# Side-chain swaps in a nanobody against the small subunit of exodeoxyribonuclease 7

The target is the small subunit of bacterial exodeoxyribonuclease 7, an enzyme that degrades single-stranded DNA. The binder, a 122-residue nanobody, meets a helical surface of it, chiefly through the CDR2 and CDR3 loops.

Target sequence: MKKEAPDFESALKKLEAIVQKLENPEVPLQEGFALYEEGMKLTGQMKKELNDIEKKVKILQKGAKGDLQEADFEPSEND

Starting nanobody: QVQLQESGGGLVQAGGSLRLSCAASGTIHKIKAMGWYRQAPGKERELVASILGTFLPEYADSVKGRFTISRDNAKNTVYLQMNSLKPEDTAVYYCAVATSVLLFLPGEWDYWGQGTQVTVSS

Predicted complex (target, then binder):
């Protein structure tokens, strides 16, 4: 039995909850600041994890085929 | 379907300021994140600033301290306040929207504006 970091789905739900709480105008200032800090930290952690996963996938693809595949995200796409 | 209308671009002297606006319409209740990209001649489109929800902003290193992103949920409009503008900020600026956090996290966006030109003269 292994212990893993919180899975991506659990982290995603937590981030969504933080975003929703921060939109509540009745949030006390100290709680709002804490949620802001947690949200910024969690966003950064999840983006790093996705980047690390993408790097591992590229390494495995190179080892299996001998060449890298161009399977990157392209956030600037327009139609 | 989300439609995006950018405004606020133009010509400005170095050291000056501009405020870009991007108004969203359509299925706006699904919007989770909004952002700004820019593309200078001969360069790749790059992220300038993004905001998850209305309170979690991120900035490119090249604009930190000079640009501020904000979002007005009542108007479904995102703003980019650009201060201390430099000639290297000259580019077409594009508004973008993500309708899920799952798209936003890897930096993907489902809707894009047509772009607005910002020109900073020396």
């Amino acid at each position: 039995m292994k212990k893993e970091a919180p899975d991506f789905e659990s982290a995603l739900k937590k981030l969504e909850a933080i975003v929703q709480k921060l939109e509540n105008p009745e949030v006390p200032l100290q709680e709002g600041f804490a949620l802001y800090e947690e949200g910024m930290k969690l966003t950064g952690q999840m983006k790093k994890e996705l980047n690390d996963i993408e790097k591992k996938v590229k390494i495995l693809q190179k080892g299996a085929k001998g060449d890298l595949q161009e399977a990157d995200f392209e956030p600037s796409e327009n139609d | 379907q989300v439609q995006l209308q950018e405004s606020g671009g133009g010509l400005v002297q170095a050291g000056g300021s501009l405020r870009l606006s991007c108004a969203a319409s359509g299925t706006i209740h699904k919007i989770k994140a909004m952002g700004w990209y820019r593309q200078a001649p001969g360069k790749e489109r790059e992220l300038v600033a993004s905001i998850l929800g209305t309170f979690l902003p991120e900035y490119a290193d090249s604009v930190k301290g000079r640009f501020t992103i904000s979002r007005d949920n009542a108007k479904n409009t995102v703003y980019l306040q650009m201060n201390s503008l430099k000639p290297e900020d000259t580019a077409v600026y594009y508004c973008a929207v993500a309708t899920s956090v799952l798209l936003f996290l890897p930096g993907e966006w489902d809707y894009w504006g047509q772009g607005t030109q910002v020109t900073v003269s020396s």

Residues are numbered sequentially along each chain, not by an antibody scheme. All structures are computed, and each effect comes from comparing predicted interfaces rather than from measurement. Every mutant is made from, and judged against, the current lead, initially the starting nanobody.

## Leu105Asp

The predicted verdict on Leu105Asp is a large loss. Leu105, in CDR3, rests against the target's Met46, whereas the mutant cannot be placed reliably on the target. Burying a carboxylate beside methionine probably costs hydration without offering anything in return.

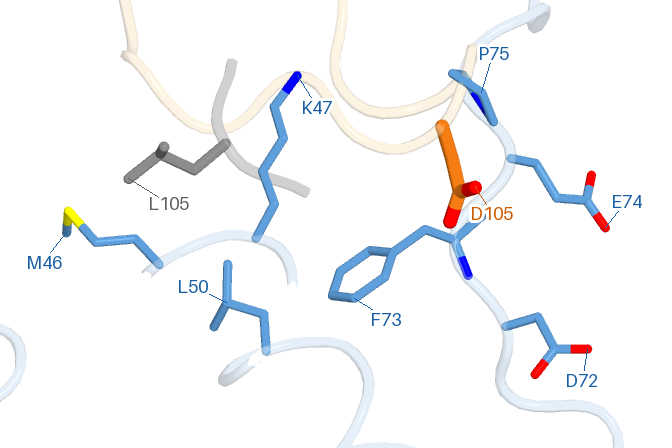
Leu105Asp overlaid on the earlier pose near target Met46, Lys47 and Leu50, with the old side chain gray, the new one orange and target residues blue. Only one of the repeated predictions is pictured each time, with dashes for its possible hydrogen bonds; a bond that most other predictions lack is treated as absent in the text.

## Glu58Pro

Under Glu58Pro, interaction with the target is predicted to be strongly disfavoured. Glu58, in CDR2, forms a salt bridge with the target's Lys47, and the mutant has no dependable binding geometry. Proline removes the charge and also restricts the backbone, so either change could be responsible.

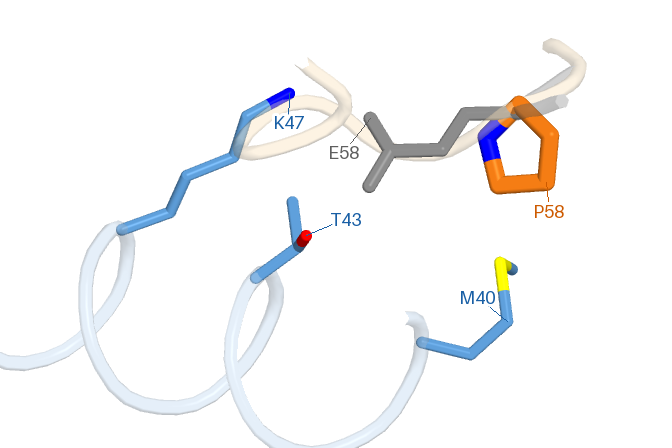
Glu58Pro overlaid on the earlier pose, with target Met40, Thr43 and Lys47.

## Val101Lys

After Val101Lys, the computed affinity is much lower. Val101, in CDR3, lies against the target's Leu12, Leu15 and Glu16; with lysine, the placement becomes uncertain. Although lysine might pair with Glu16, the neighbouring leucines seem to call for a nonpolar partner.

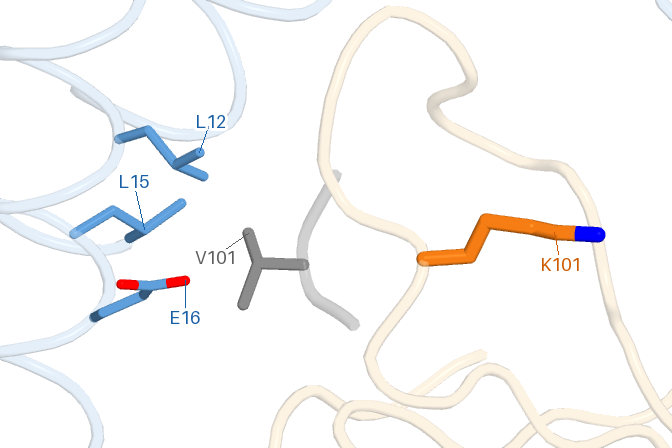
Val101Lys overlaid on the earlier pose, with target Leu12, Leu15 and Glu16.

## Leu105Gln

Judged against the current lead, the Leu105Gln mutant's modelled hold is far looser. No convincing complex forms once glutamine replaces the leucine beside the target's Met46. Glutamine is uncharged, which suggests that the difficulty with aspartate goes beyond charge to the loss of hydrophobic surface.

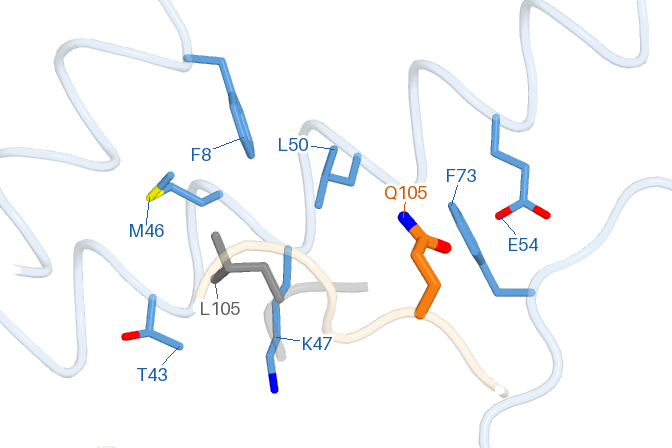
Leu105Gln overlaid on the earlier pose, with target Thr43, Met46, Lys47 and Leu50.

## Phe104Ile

The Phe104Ile mutant is predicted to bind much less tightly than the current lead. Phe104, in CDR3, leans on the target's Lys47, while the isoleucine version finds no settled position. A flat ring can cover lysine's methylene chain and attract its charge, which a branched aliphatic group may fail to reproduce.

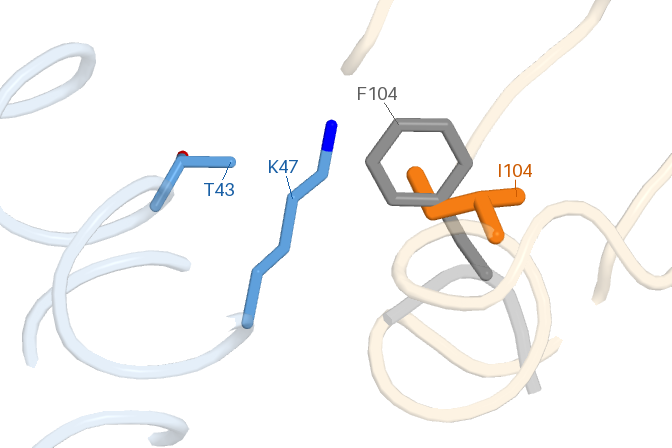
Phe104Ile beside target Thr43 and Lys47.

## Gly53Ser

Gly53Ser yields a binder expected to grip far less firmly. Gly53, in CDR2, only grazes the target's Val19 and Glu23, yet serine leaves the complex ill defined. There may be no room for a side chain, or the loop may need backbone angles that favour glycine.

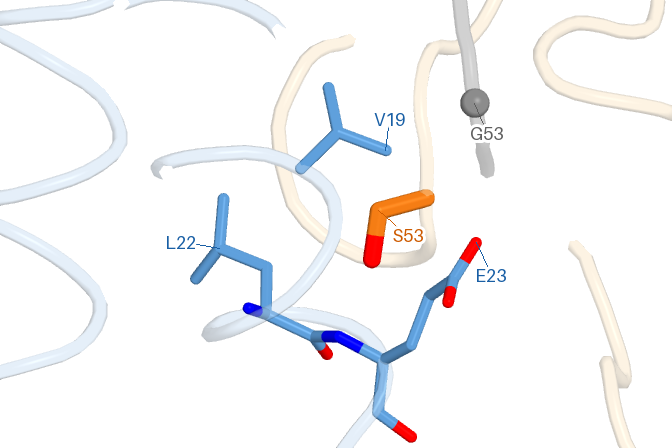
Gly53Ser beside target Val19, Leu22 and Glu23.

## Glu108Arg

For Glu108Arg, the computed verdict is a gain. Neither residue at this CDR3 position contacts the target steadily, but elsewhere the binder's Pro57 now meets the target's Met40, and Leu105 reaches the target's Leu15 and Lys47. The effect appears indirect, perhaps through loop conformation or reduced repulsion from an acidic target. This mutant becomes the current lead.

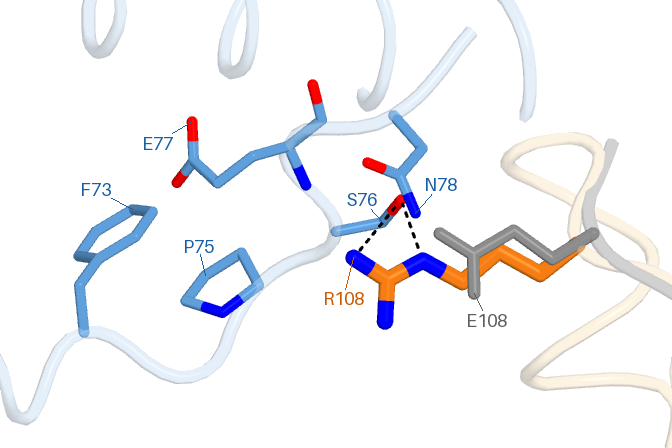
Glu108Arg with target Phe73, Pro75, Ser76, Glu77 and Asn78.

## Pro57Leu

With Pro57Leu, the modelled interaction is strongly disfavoured. Proline sits against the target's Met40, which leucine only brushes. The hydrogen bonds that the current lead makes to the target's Glu23, from Thr54 and framework Asn73, also disappear. Proline's rigidity plausibly holds CDR2 in register.

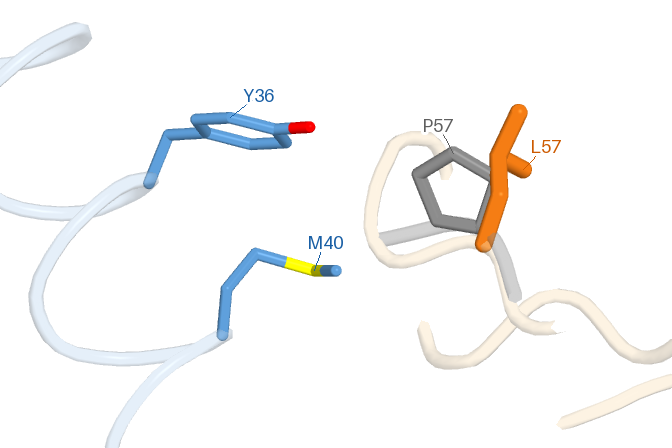
Pro57Leu beside target Tyr36 and Met40.

## Gly53Leu

Predicted affinity falls steeply after Gly53Leu. Glycine's slight contact with the target's Val19 and Glu23 gives way to a complex with no reliable arrangement. Since leucine fares like serine, space or backbone shape seems to matter more than polarity.

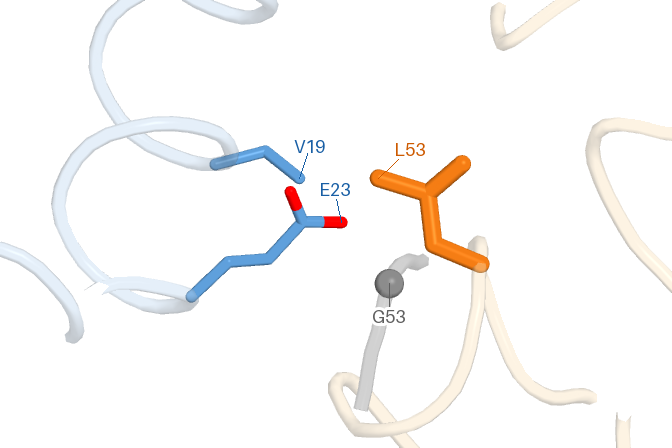
Gly53Leu beside target Val19 and Glu23.

## Phe55Leu

Relative to the current lead, Phe55Leu has a looser predicted hold. Both side chains at this CDR2 position contact the target's Leu22, but the mutant loses the hydrogen bonds from Thr54 and Asn73 to the target's Glu23. The larger ring may brace the loop so that these bonds can form.

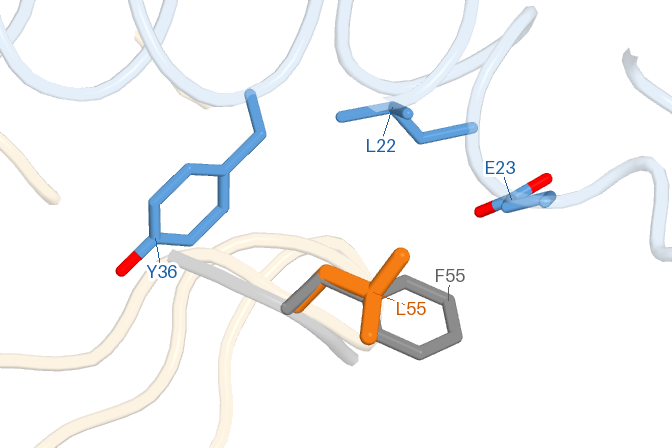
Phe55Leu beside target Leu22, Glu23 and Tyr36.

## Thr54Arg

The Thr54Arg mutant is computed to bind about as tightly as the current lead, and is not carried forward. Thr54, in CDR2, hydrogen-bonds to the target's Glu23 through both backbone and side chain. Arginine keeps the backbone bond and lies along Glu23 without forming a salt bridge, so the threonine hydroxyl appears replaceable.

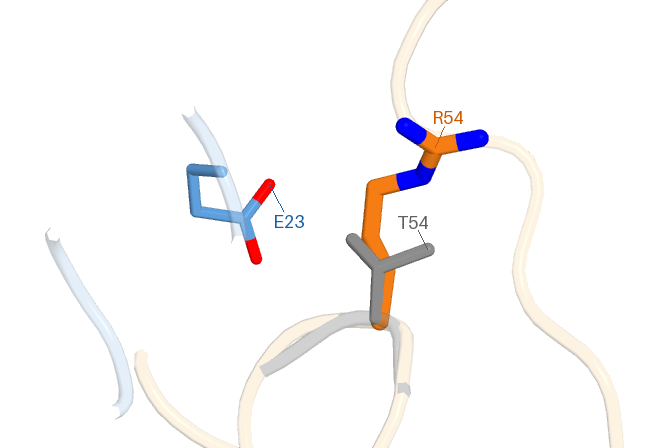
Thr54Arg beside target Glu23.

## Gly53Lys

Gly53Lys gives a binder with a much weaker predicted grip. Glycine lies close to the target's Val19 and Glu23, but despite the complementary charge, lysine produces no credible complex. Small polar, hydrophobic and basic replacements behave alike, pointing to a need for glycine itself.

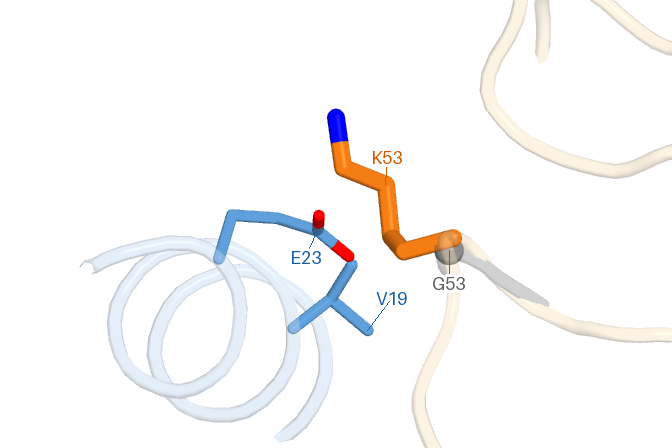
Gly53Lys overlaid on the earlier pose, with target Val19 and Glu23.

## Pro106Ser

The modelled verdict on Pro106Ser is a gain. Pro106, in CDR3, rests on the target's Leu50, whereas serine makes only glancing contact. The contacts do not explain the improvement, though a freer backbone might let the loop settle better. The swap joins Glu108Arg in the current lead.

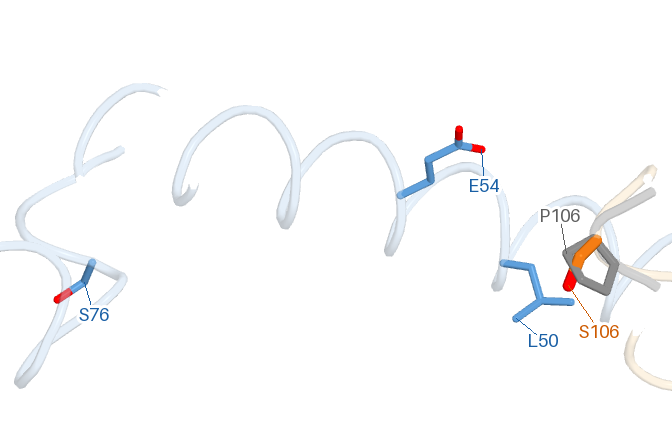
Pro106Ser with target Leu50, Glu54 and Ser76.

## Leu52Phe

Under Leu52Phe, binding is expected to be strongly disfavoured. Like leucine, the new CDR2 ring contacts the target's Leu15 and Val19, but Thr54 loses its hydrogen bonds to the target's Glu23. The extra bulk probably wedges the loop away from the helix.

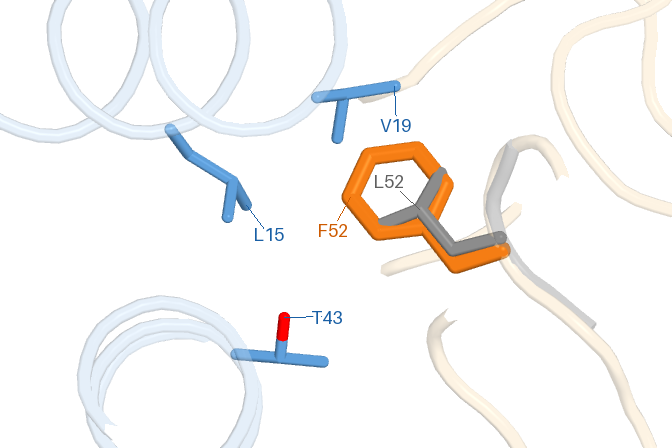
Leu52Phe beside target Leu15, Val19 and Thr43.

## Val101Ile

After Val101Ile, the predicted affinity is about the same, and the current lead retains valine. Isoleucine keeps the contacts with the target's Leu12, Leu15 and Glu16 and adds Val19, while the binder's Leu102 loses contact with Leu12. The gain and loss may cancel.

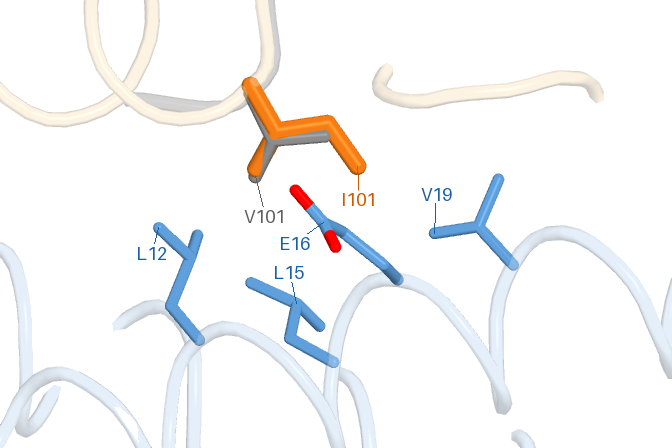
Val101Ile beside target Leu12, Leu15, Glu16 and Val19.

## Leu56Ile

Compared with the current lead, the computed hold of Leu56Ile is looser. Leu56, in CDR2, nestles among the target's Leu22, Tyr36, Gly39 and Met40, and isoleucine keeps all but Tyr36. The two residues are isomers, so the position of the branch seems to decide the fit.

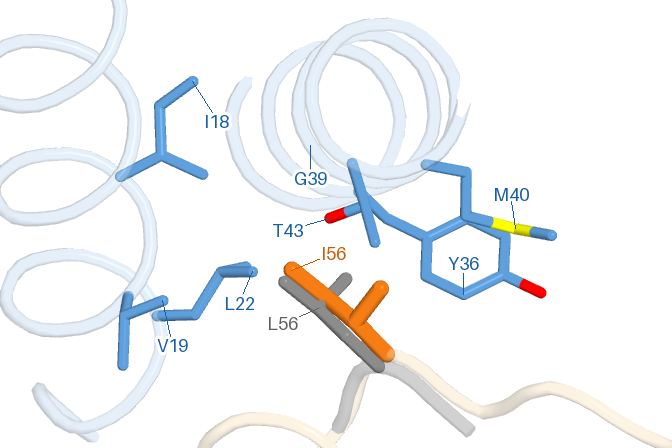
Leu56Ile among target Leu22, Tyr36, Gly39 and Met40.

## Leu105Gly

The Leu105Gly mutant is predicted to bind far less tightly than the current lead. Leu105 now spans the target's Leu15, Thr43 and Met46, and without it the binder has no trustworthy placement. Glycine adds no polar side chain, so lost hydrophobic filling is the likeliest cause common to all the swaps here.

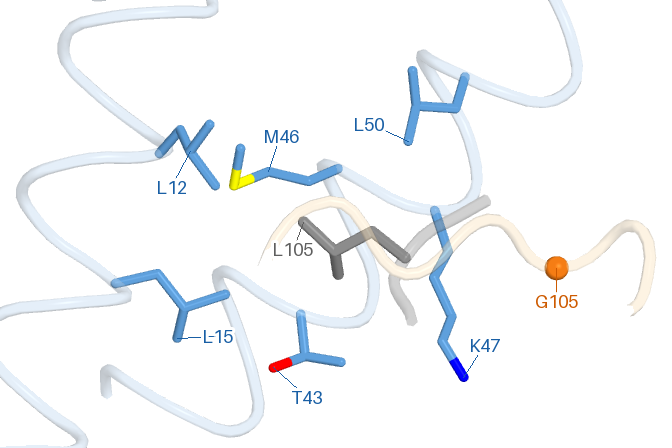
Leu105Gly overlaid on the earlier pose, with target Leu15, Thr43 and Met46.

## Leu56Tyr

Leu56Tyr produces a binder modelled to grip less firmly. Tyrosine leaves leucine's pocket for the target's Thr43 and Lys47, and the binder shifts. Its Leu52 gains the target's Thr43 and its Phe55 gains Val19 and Tyr36, but Thr54 parts from Glu23 and Phe104 from Lys47. The ring is probably too large for the original pocket.

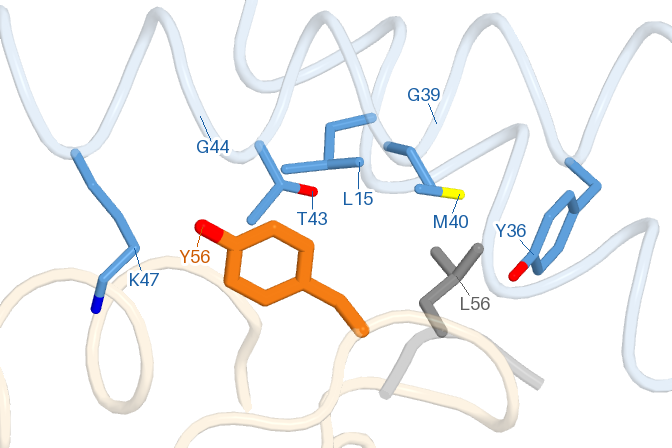
Leu56Tyr with target Tyr36, Gly39, Met40, Thr43 and Lys47.

## Phe55Tyr

The predicted verdict on Phe55Tyr is neutral, and the current lead keeps phenylalanine. Tyrosine preserves the contact with the target's Leu22, with no evident role for its hydroxyl. Set beside the leucine mutant, this suggests that the aromatic ring is what matters.

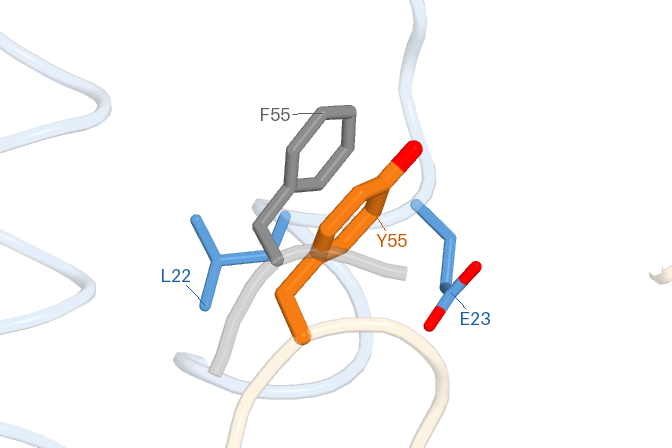
Phe55Tyr beside target Leu22 and Glu23.

## The resulting design and what the target favours

The best design overall is Pro106Ser/Glu108Arg. It is predicted to bind far better than the starting nanobody, although confidence in its interface is only moderate.

Final nanobody: QVQLQESGGGLVQAGGSLRLSCAASGTIHKIKAMGWYRQAPGKERELVASILGTFLPEYADSVKGRFTISRDNAKNTVYLQMNSLKPEDTAVYYCAVATSVLLFLSGRWDYWGQGTQVTVSS

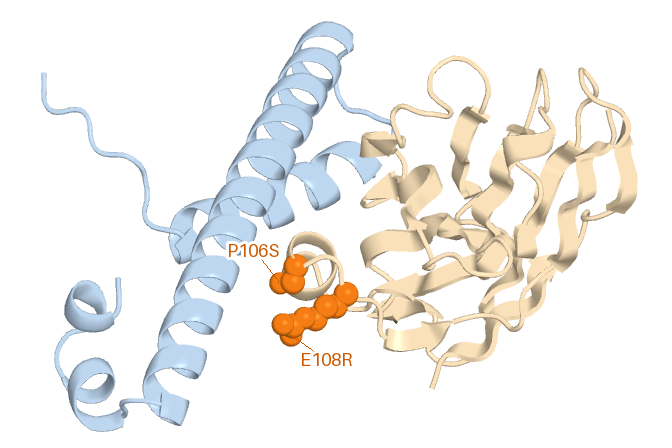
The final complex, with the target pale blue, the binder pale orange and the side chains that differ from the start as orange spheres.

The predictions favour closely fitted hydrophobic side chains against the target's helices. In CDR2, these are leucine at 52 against Leu15 and Val19, phenylalanine or tyrosine at 55 against Leu22, and leucine at 56 among Leu22, Tyr36, Gly39 and Met40. In CDR3, they are valine or isoleucine at 101 against Leu12, Leu15 and Glu16, and leucine at 105 against Leu15, Thr43 and Met46. The binder's Leu102 covers the target's Phe8 and Leu12 but is untested.

Two charged target residues complete the site. Lys47 is met by the ring of Phe104 and the carboxylate of Glu58, while Glu23 accepts hydrogen bonds from Thr54 and Asn73. Position 54 tolerates arginine, which keeps the backbone bond. Gly53 and Pro57 are best retained, probably for loop shape, and serine at 106 and arginine at 108 are favoured despite little or no direct contact.

The predictions argue against a side chain at 53, proline at 58, lysine at 101, and polar residues or glycine at 105. They also disfavour aromatic bulk at 52 or 56, isoleucine at 56, and trading the rings at 55 or 104 for aliphatic groups. On this surface, a hydrophobic residue is favoured only where its shape also fits.